Designing a nanobody against a Pseudomonas response regulator

A lone aspartate is the only charged residue in a patch otherwise rich in prolines and other nonpolar side chains. The patch spans loops, a strand and a helix of our target, a two-component system response regulator from Pseudomonas. Every structure and every verdict on binding here comes from computation, not from experiment.

The target sequence is: MSDTKIIAIVDDDESVRLALDGLLRSNGYSVRLYANAEAFLDSDAPRTTACLISDIQMPGLTGIQLYETLHADGVSLPVIFITGYPGPPPSIDPALPPPIAFFPKPFSCAQLMACLADVLGR

The starting nanobody is: EVQLVESGGGVVQPGRSLRLSCAASGFTFSDYIMHWVRQAPGKGLEWIGYIWTFGTTGYNPSLKSLVTISRDDSTNTLYLQMNSLRAEDTAIYYCAKPDAEGIIIVRPYLLGYWGKGTLVTVSS

Folding the sequences together gives this model.
Amino acid sequence: MSDTKIIAIVDDDESVRLALDGLLRSNGYSVRLYANAEAFLDSDAPRTTACLISDIQMPGLTGIQLYETLHADGVSLPVIFITGYPGPPPSIDPALPPPIAFFPKPFSCAQLMACLADVLGR
Amino acid sequence: EVQLVESGGGVVQPGRSLRLSCAASGFTFSDYIMHWVRQAPGKGLEWIGYIWTFGTTGYNPSLKSLVTISRDDSTNTLYLQMNSLRAEDTAIYYCAKPDAEGIIIVRPYLLGYWGKGTLVTVSS
């Protein structure tokens, strides 16, 4: 049985979703795209995803609210945030483990891929 | 060229406190999120925490009660305050900088610039 490394992308900006999709697939990952946090949560993705790449500021649930919801549901999932927000990230409950990383938009493709490879054990 | 120079290490008795410093040069210190990392003898790198450009901090949950990170942008200096030190806190302590502004990374191997480290030995 081959091990499938599925990366989920949650971002309300279609151009960002498509750019990440192309980048990740060209690096050998399977990719699932979600336009909002609710769609991700309403699917089986929280239990089948190896790493989540999420925007922070989105309509409906924010990326931070998504992160907190996953932990409240007992889902342990590596999360990398990307953000166009110009200041420090919003507060996350300090009792929760920190997310893997925060990247500004536009993001460094090389640094994002290195981070993802490290998270997934190469 | 980026330089990070840690100081303040030494031999200290259990239960004591210690403040480490990191002098930064070669970049605009106030624009970067800075990190502390440590490596105990025979062990891998352990991320301690970061401090944002406006002072917001984040910590490794296992170390949160033991450490406080601060910065002084007027002197380009990063600080690590450690309290109630234990034998297991013996390590080389490093300050580190990511390659670019605005990035926070809790995976130490991905931080691009490192100091030489300062040794803290907690011993009776």

Residues are numbered sequentially along each chain, not by an antibody scheme. Each candidate makes one or more swaps in the running best, which at first is the starting nanobody.

What does Arg107Tyr do to the binder's CDR3 loop, where the arginine rests against target Ile100 and Val119 and forms a salt bridge with that aspartate, Asp118? Predicted affinity falls, and the starting design stays. The candidate cannot be placed reliably on the target, so its contacts are unknown. Tyrosine has no positive charge, which makes loss of the salt bridge a likely cause.

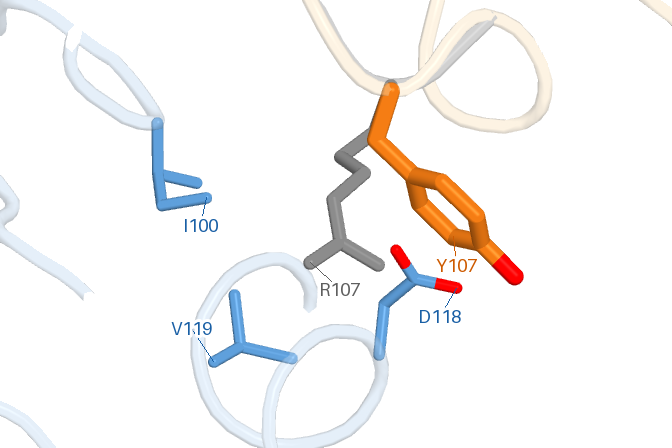
Arg107Tyr, laid onto the earlier design's pose near target Ile100, Asp118 and Val119, with the old side chain gray, the new one orange and target residues blue. Here and below, any dashes link polar atoms that lie close in one sampled model; some don't hold up in repeat predictions, and the text doesn't count them.

How about Trp52Leu together with Ile105Ser? The CDR2 tryptophan covers target Gly87, Pro88 and Pro89, while the CDR3 isoleucine only grazes target Ile100 and Ala101. The pair is predicted to be deleterious and is dropped. No dependable pose emerges. Both swaps remove nonpolar surface, which may matter, but this candidate cannot separate their effects.

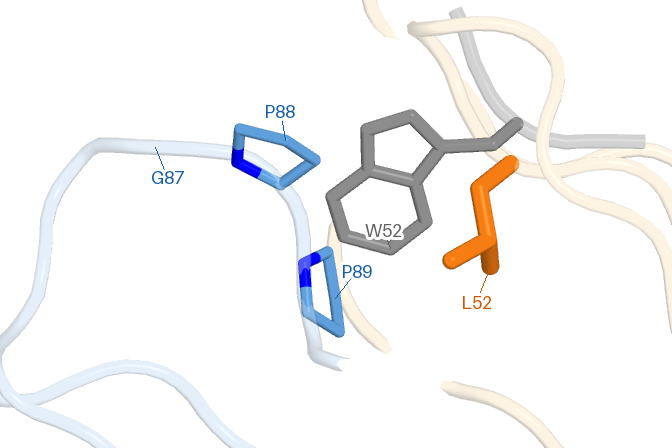
Trp52Leu beside target Gly87, Pro88 and Pro89.

What comes of Tyr109Arg, at a CDR3 position where the tyrosine has no lasting contact with the target? The candidate is predicted to bind better and becomes the running best. The arginine just reaches target Asp118, while binder Pro61 gains contact with target Pro97 and binder Ile105 with target Phe103. Opposite charges attract even without tight packing, which plausibly contributes.

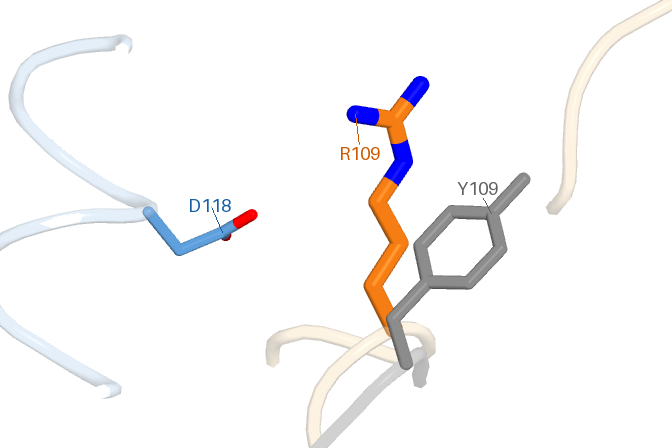
Tyr109Arg with target Asp118.

Binder Ala100, also in CDR3, brushes target Gln111, so what should we expect from Ala100Glu? The predicted effect is positive, and the swap is carried forward. The glutamate lies against Gln111 and hydrogen-bonds to target Ser108. Nearby, binder Asp99 gains a hydrogen bond to Gln111, and binder Ile105 settles against target Ala101. The longer, polar side chain probably helps by reaching partners that alanine cannot.

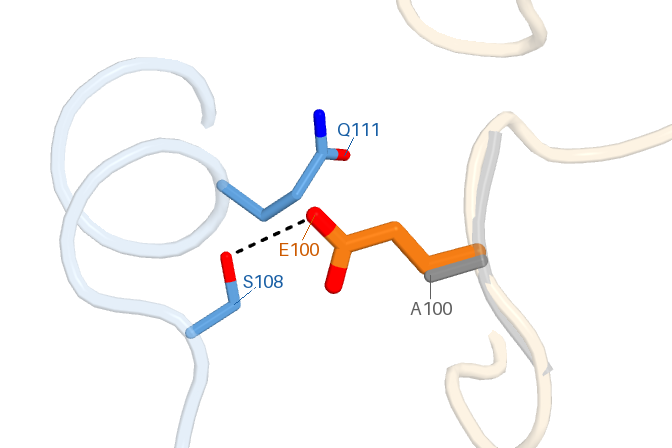
Ala100Glu with target Ser108 and Gln111.

How does Ile104Tyr fare? This CDR3 isoleucine sits against target Pro89 and Phe102, and its backbone hydrogen-bonds to that of Phe102. The swap is predicted to be harmful and is not kept. Tyrosine preserves the backbone bond and the Phe102 contact but trades Pro89 for target Ala101. Binder Glu100 also loses its bond to target Ser108, and binder Ile103 its contact with target Gln111, suggesting that the ring displaces the loop.

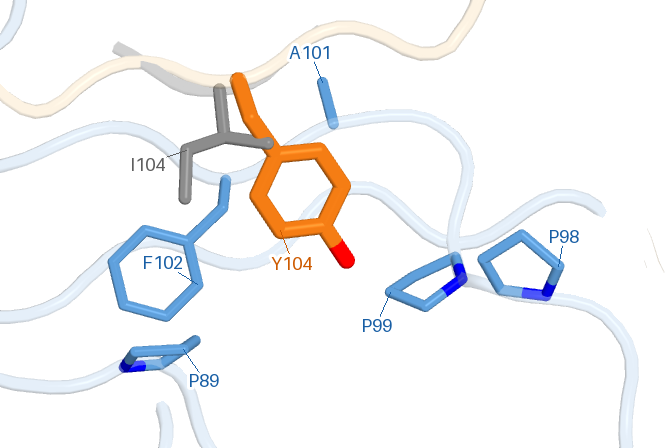
Ile104Tyr among target Pro89, Pro98, Pro99, Ala101 and Phe102.

What if Ile103Asn and Arg107Lys are made together in CDR3? Binder Ile103 touches target Phe103, Pro104 and Gln111, and binder Arg107 still meets target Ile100, Val119 and Asp118. Predicted affinity falls sharply, so neither swap is retained. The bound arrangement is too uncertain to read. Asparagine may suit the largely nonpolar surface poorly, and lysine keeps arginine's charge without its shape, but the blame cannot be assigned to either.

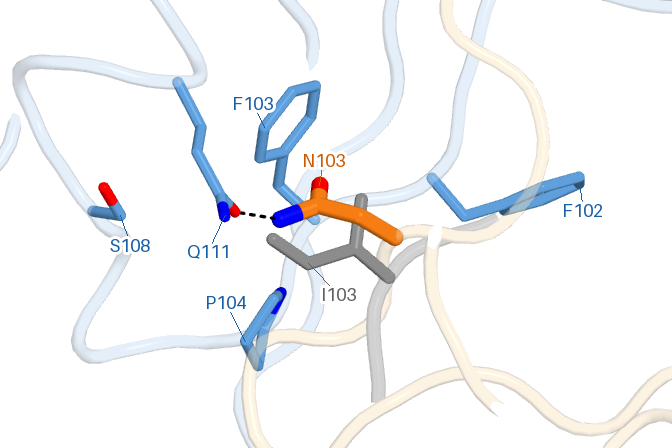
Ile103Asn near target Phe102, Phe103, Pro104, Ser108 and Gln111.

And what of Ile103Trp alone, replacing the same isoleucine against target Phe103, Pro104 and Gln111? This candidate is predicted to bind worse, and the running best stands. Tryptophan touches the same residues, but the hydrogen bonds from binder Asp99 to target Gln111 and from binder Glu100 to target Ser108 disappear. So does the contact of binder Thr56 with target Pro88. The bulky ring seems to fit at its neighbours' expense.

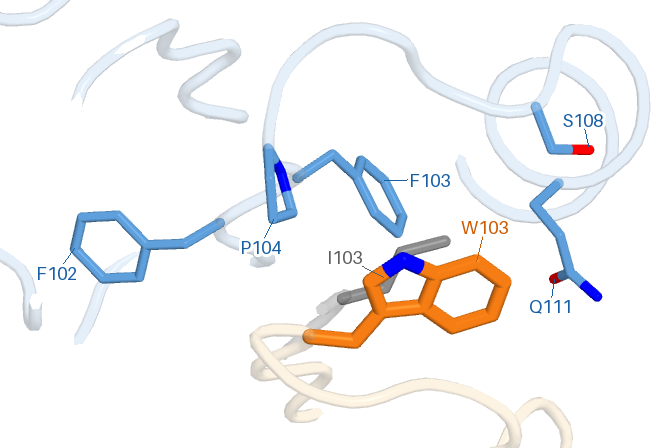
Ile103Trp near target Phe102, Phe103, Pro104, Ser108 and Gln111.

What does an extra carbon do in Val106Ile? The CDR3 valine contacts target Pro98 and Ile100 and shares a backbone hydrogen bond with Ile100. The swap is predicted to be beneficial and joins the running best. Isoleucine keeps both the bond and the packing with Ile100 but leaves Pro98, and binder Glu100 stops leaning on target Gln111. These contacts do not explain the gain.

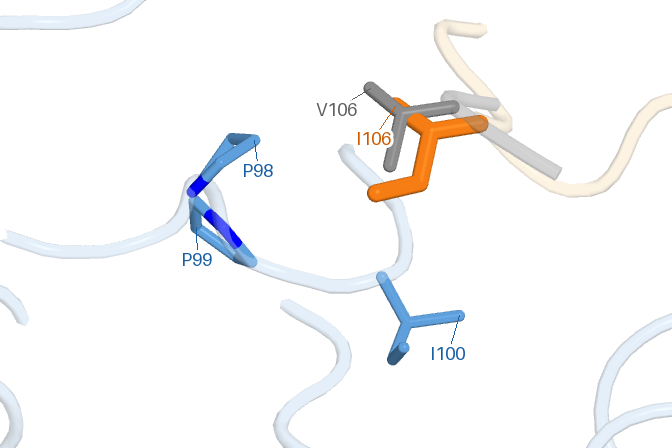
Val106Ile with target Pro98, Pro99 and Ile100.

What happens when Trp52Leu comes by itself, replacing the CDR2 ring that spans target Gly87, Pro88 and Pro89? The predicted effect is negative, so tryptophan stays. Leucine reaches only Pro89, and binder Thr56 parts from Pro88. Proline rings and exposed glycine backbone pack well against a flat aromatic face, which leucine probably cannot imitate.

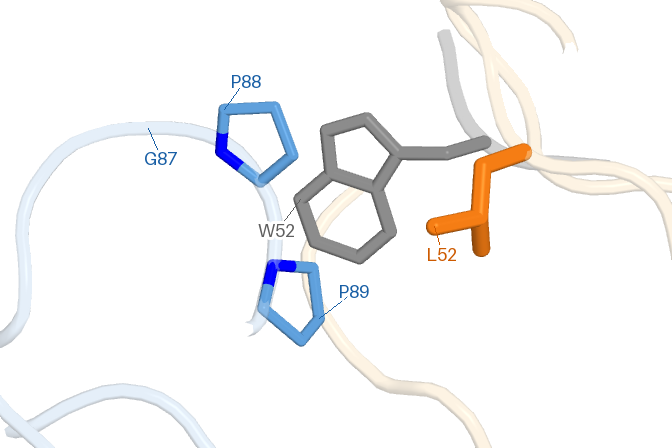
Trp52Leu at the target loop of Gly87, Pro88 and Pro89.

Binder Tyr50 in CDR2 makes only glancing contact with target Pro89 and Phe102, so how does Tyr50Leu turn out? It is predicted to be strongly deleterious and is set aside. Leucine has no persistent contact with the target. So light a lost contact hardly explains the size of the effect, though the tyrosine might also brace neighbouring binder residues.

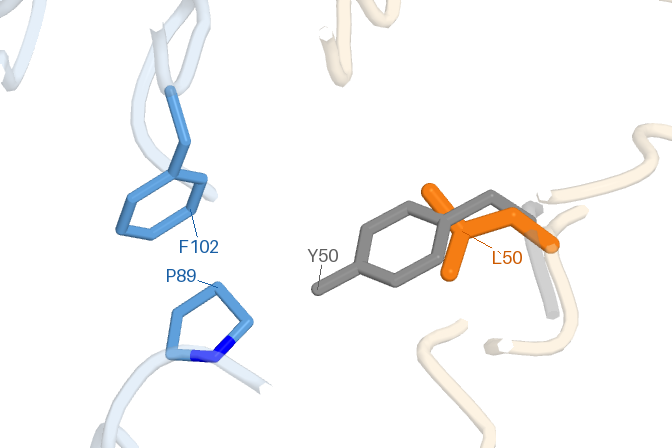
Tyr50Leu with target Pro89 and Phe102.

What follows from pairing Ile104Tyr with Ile105Tyr in CDR3? Binder Ile104 meets target Pro89 and Phe102, and binder Ile105 now rests on target Ala101 and Phe103. The candidate is predicted to bind far worse and is discarded. Yet Tyr104 keeps the old contacts and backbone bond and adds target Ala101, while Tyr105 adds target Cys115 and a hydrogen bond to target Gln111. Elsewhere, binder Ile106 gains target Pro99, but binder Pro61 and Ile103 lose target Pro97 and Gln111, respectively. Crowding by the rings is one possible reason, and more contacts evidently need not mean a better prediction.

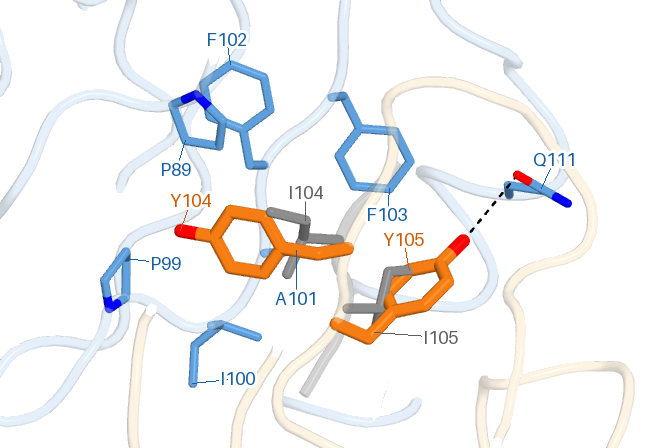
Ile104Tyr and Ile105Tyr with target Pro89, Pro99 through Phe103, and Gln111.

Where does Arg109Ser lead, given that this CDR3 arginine now forms a salt bridge with target Asp118? Predicted affinity falls, and arginine remains. Serine hydrogen-bonds to Asp118, while binder Pro61 loses target Pro97. Since arginine outranks both serine and tyrosine here, positive charge is probably what the position rewards.

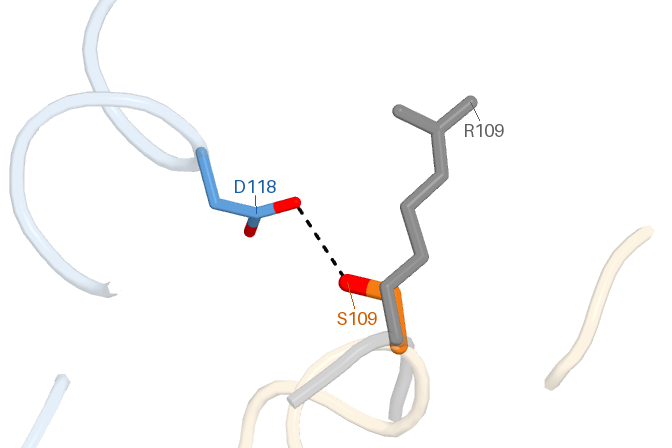
Arg109Ser with target Asp118.

How do Ile33Ala and Ile106Met work together? Binder Ile33 in CDR1 has no stable target contact, and binder Ile106 in CDR3 lies against target Ile100, bonded to its backbone. Predicted affinity rises, and both swaps enter the running best. Alanine stays clear of the target, whereas methionine keeps the backbone bond and stretches across target Pro99, Ile100, Ala101 and Phe102. Binder Asp99 gains packing with target Gln111, though binder Pro61 loses target Pro97 and binder Ile105 loses target Ala101 and Phe103. Methionine's reach is an appealing explanation, but either swap could be responsible.

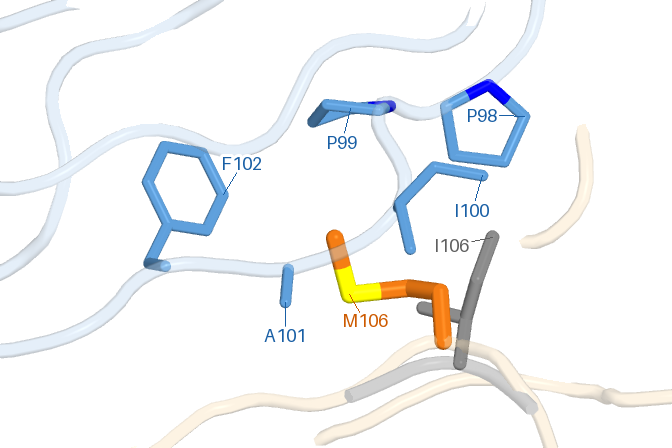
Ile106Met along target Pro98, Pro99, Ile100, Ala101 and Phe102.

What does Tyr50Met bring, with the CDR2 tyrosine now seated against target Pro89? The predicted effect is strongly negative, and the swap is left behind. Methionine only skims Pro89, binder Trp52 loses target Gly87, and binder Met106 loses target Ala101. This fits the idea that the tyrosine supports its neighbours.

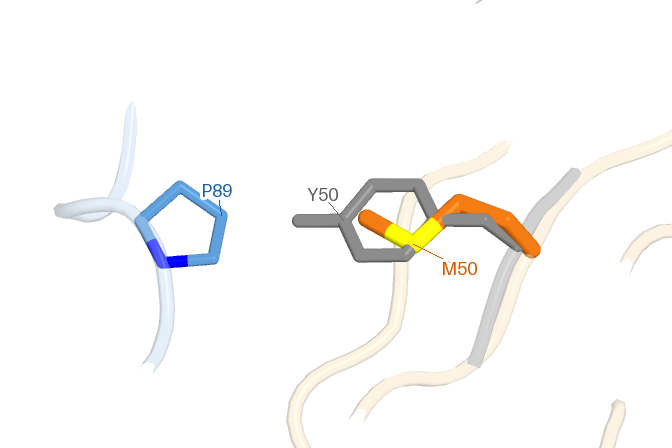
Tyr50Met with target Pro89.

What about Tyr50Val, which puts a short, branched side chain where the ring meets target Pro89? It is predicted to be very harmful, leaving the running best unchanged. Valine makes no sustained target contact, binder Trp52 loses target Gly87, and binder Met106 loses target Pro99 and Ala101. Leucine, methionine and valine all do poorly, so nonpolar character alone seems unable to replace tyrosine's ring or hydroxyl.

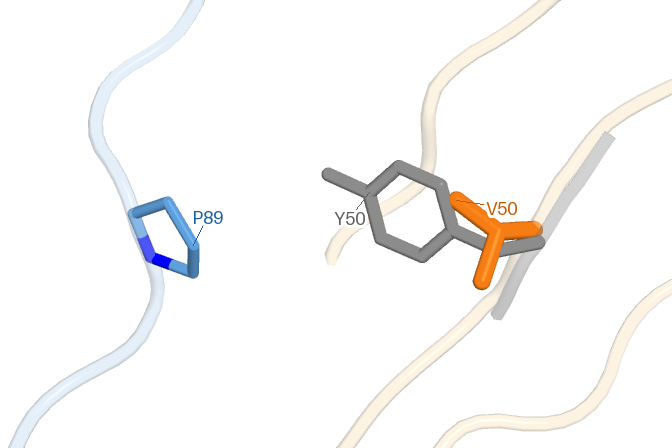
Tyr50Val with target Pro89.

What is the effect of Met106Leu, where the CDR3 methionine runs along the target from Pro99 to Phe102? The candidate is predicted to bind much worse, so methionine stays. Leucine retains the backbone bond to target Ile100 and most of the packing, exchanging target Ala101 for Pro98. That modest shift does not fully explain the loss. With isoleucine having outranked valine, exact shape may matter more here than size or branching alone.

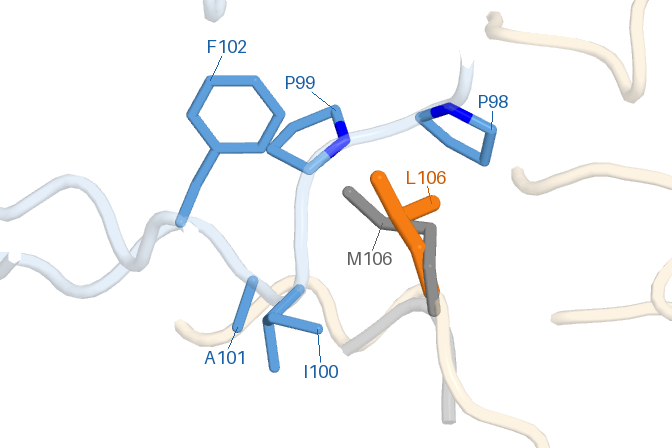
Met106Leu along target Pro98, Pro99, Ile100, Ala101 and Phe102.

The best design in the series differs from the start by Ile33Ala, Ala100Glu, Val106Met and Tyr109Arg. It is predicted to bind far better than the start, and its interface is modelled with confidence.

Its sequence is: EVQLVESGGGVVQPGRSLRLSCAASGFTFSDYAMHWVRQAPGKGLEWIGYIWTFGTTGYNPSLKSLVTISRDDSTNTLYLQMNSLRAEDTAIYYCAKPDEEGIIIMRPRLLGYWGKGTLVTVSS

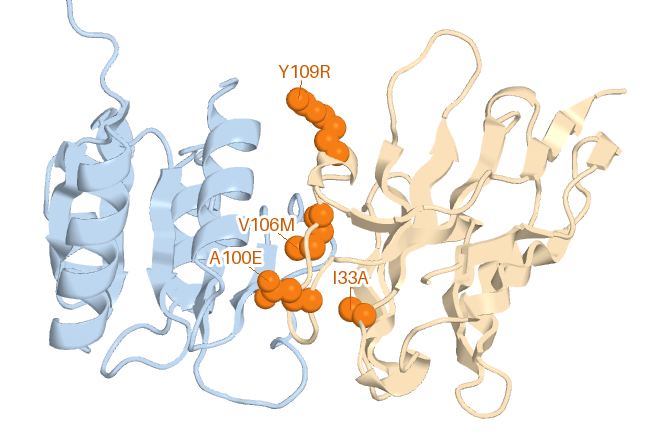
The whole final complex, with the target pale blue, the binder pale orange and the side chains that differ from the start as orange spheres.

Against this target, the predictions favor a CDR3 that pairs its backbone with target Ile100 and Phe102 and covers the nearby surface with well-fitted nonpolar side chains: isoleucine at binder positions 103 and 104, and methionine at 106. At the helix they favor arginines at binder positions 107 and 109 facing target Asp118, alongside binder Leu110, which lies on target Ala114 and Cys115. At the polar edge, binder Asp99 and Glu100 supply hydrogen bonds to target Gln111 and Ser108.

For the target loop from Gly87 to Pro89, the predictions favor the binder's aromatic Tyr50 and Trp52. Framework Trp47 and Pro61 cover target Pro98, though no candidate tests them. The predictions argue against replacing the CDR2 aromatics with aliphatic side chains, removing positive charge near target Asp118, putting leucine at binder position 106, and forcing large rings into binder positions 103 or 104.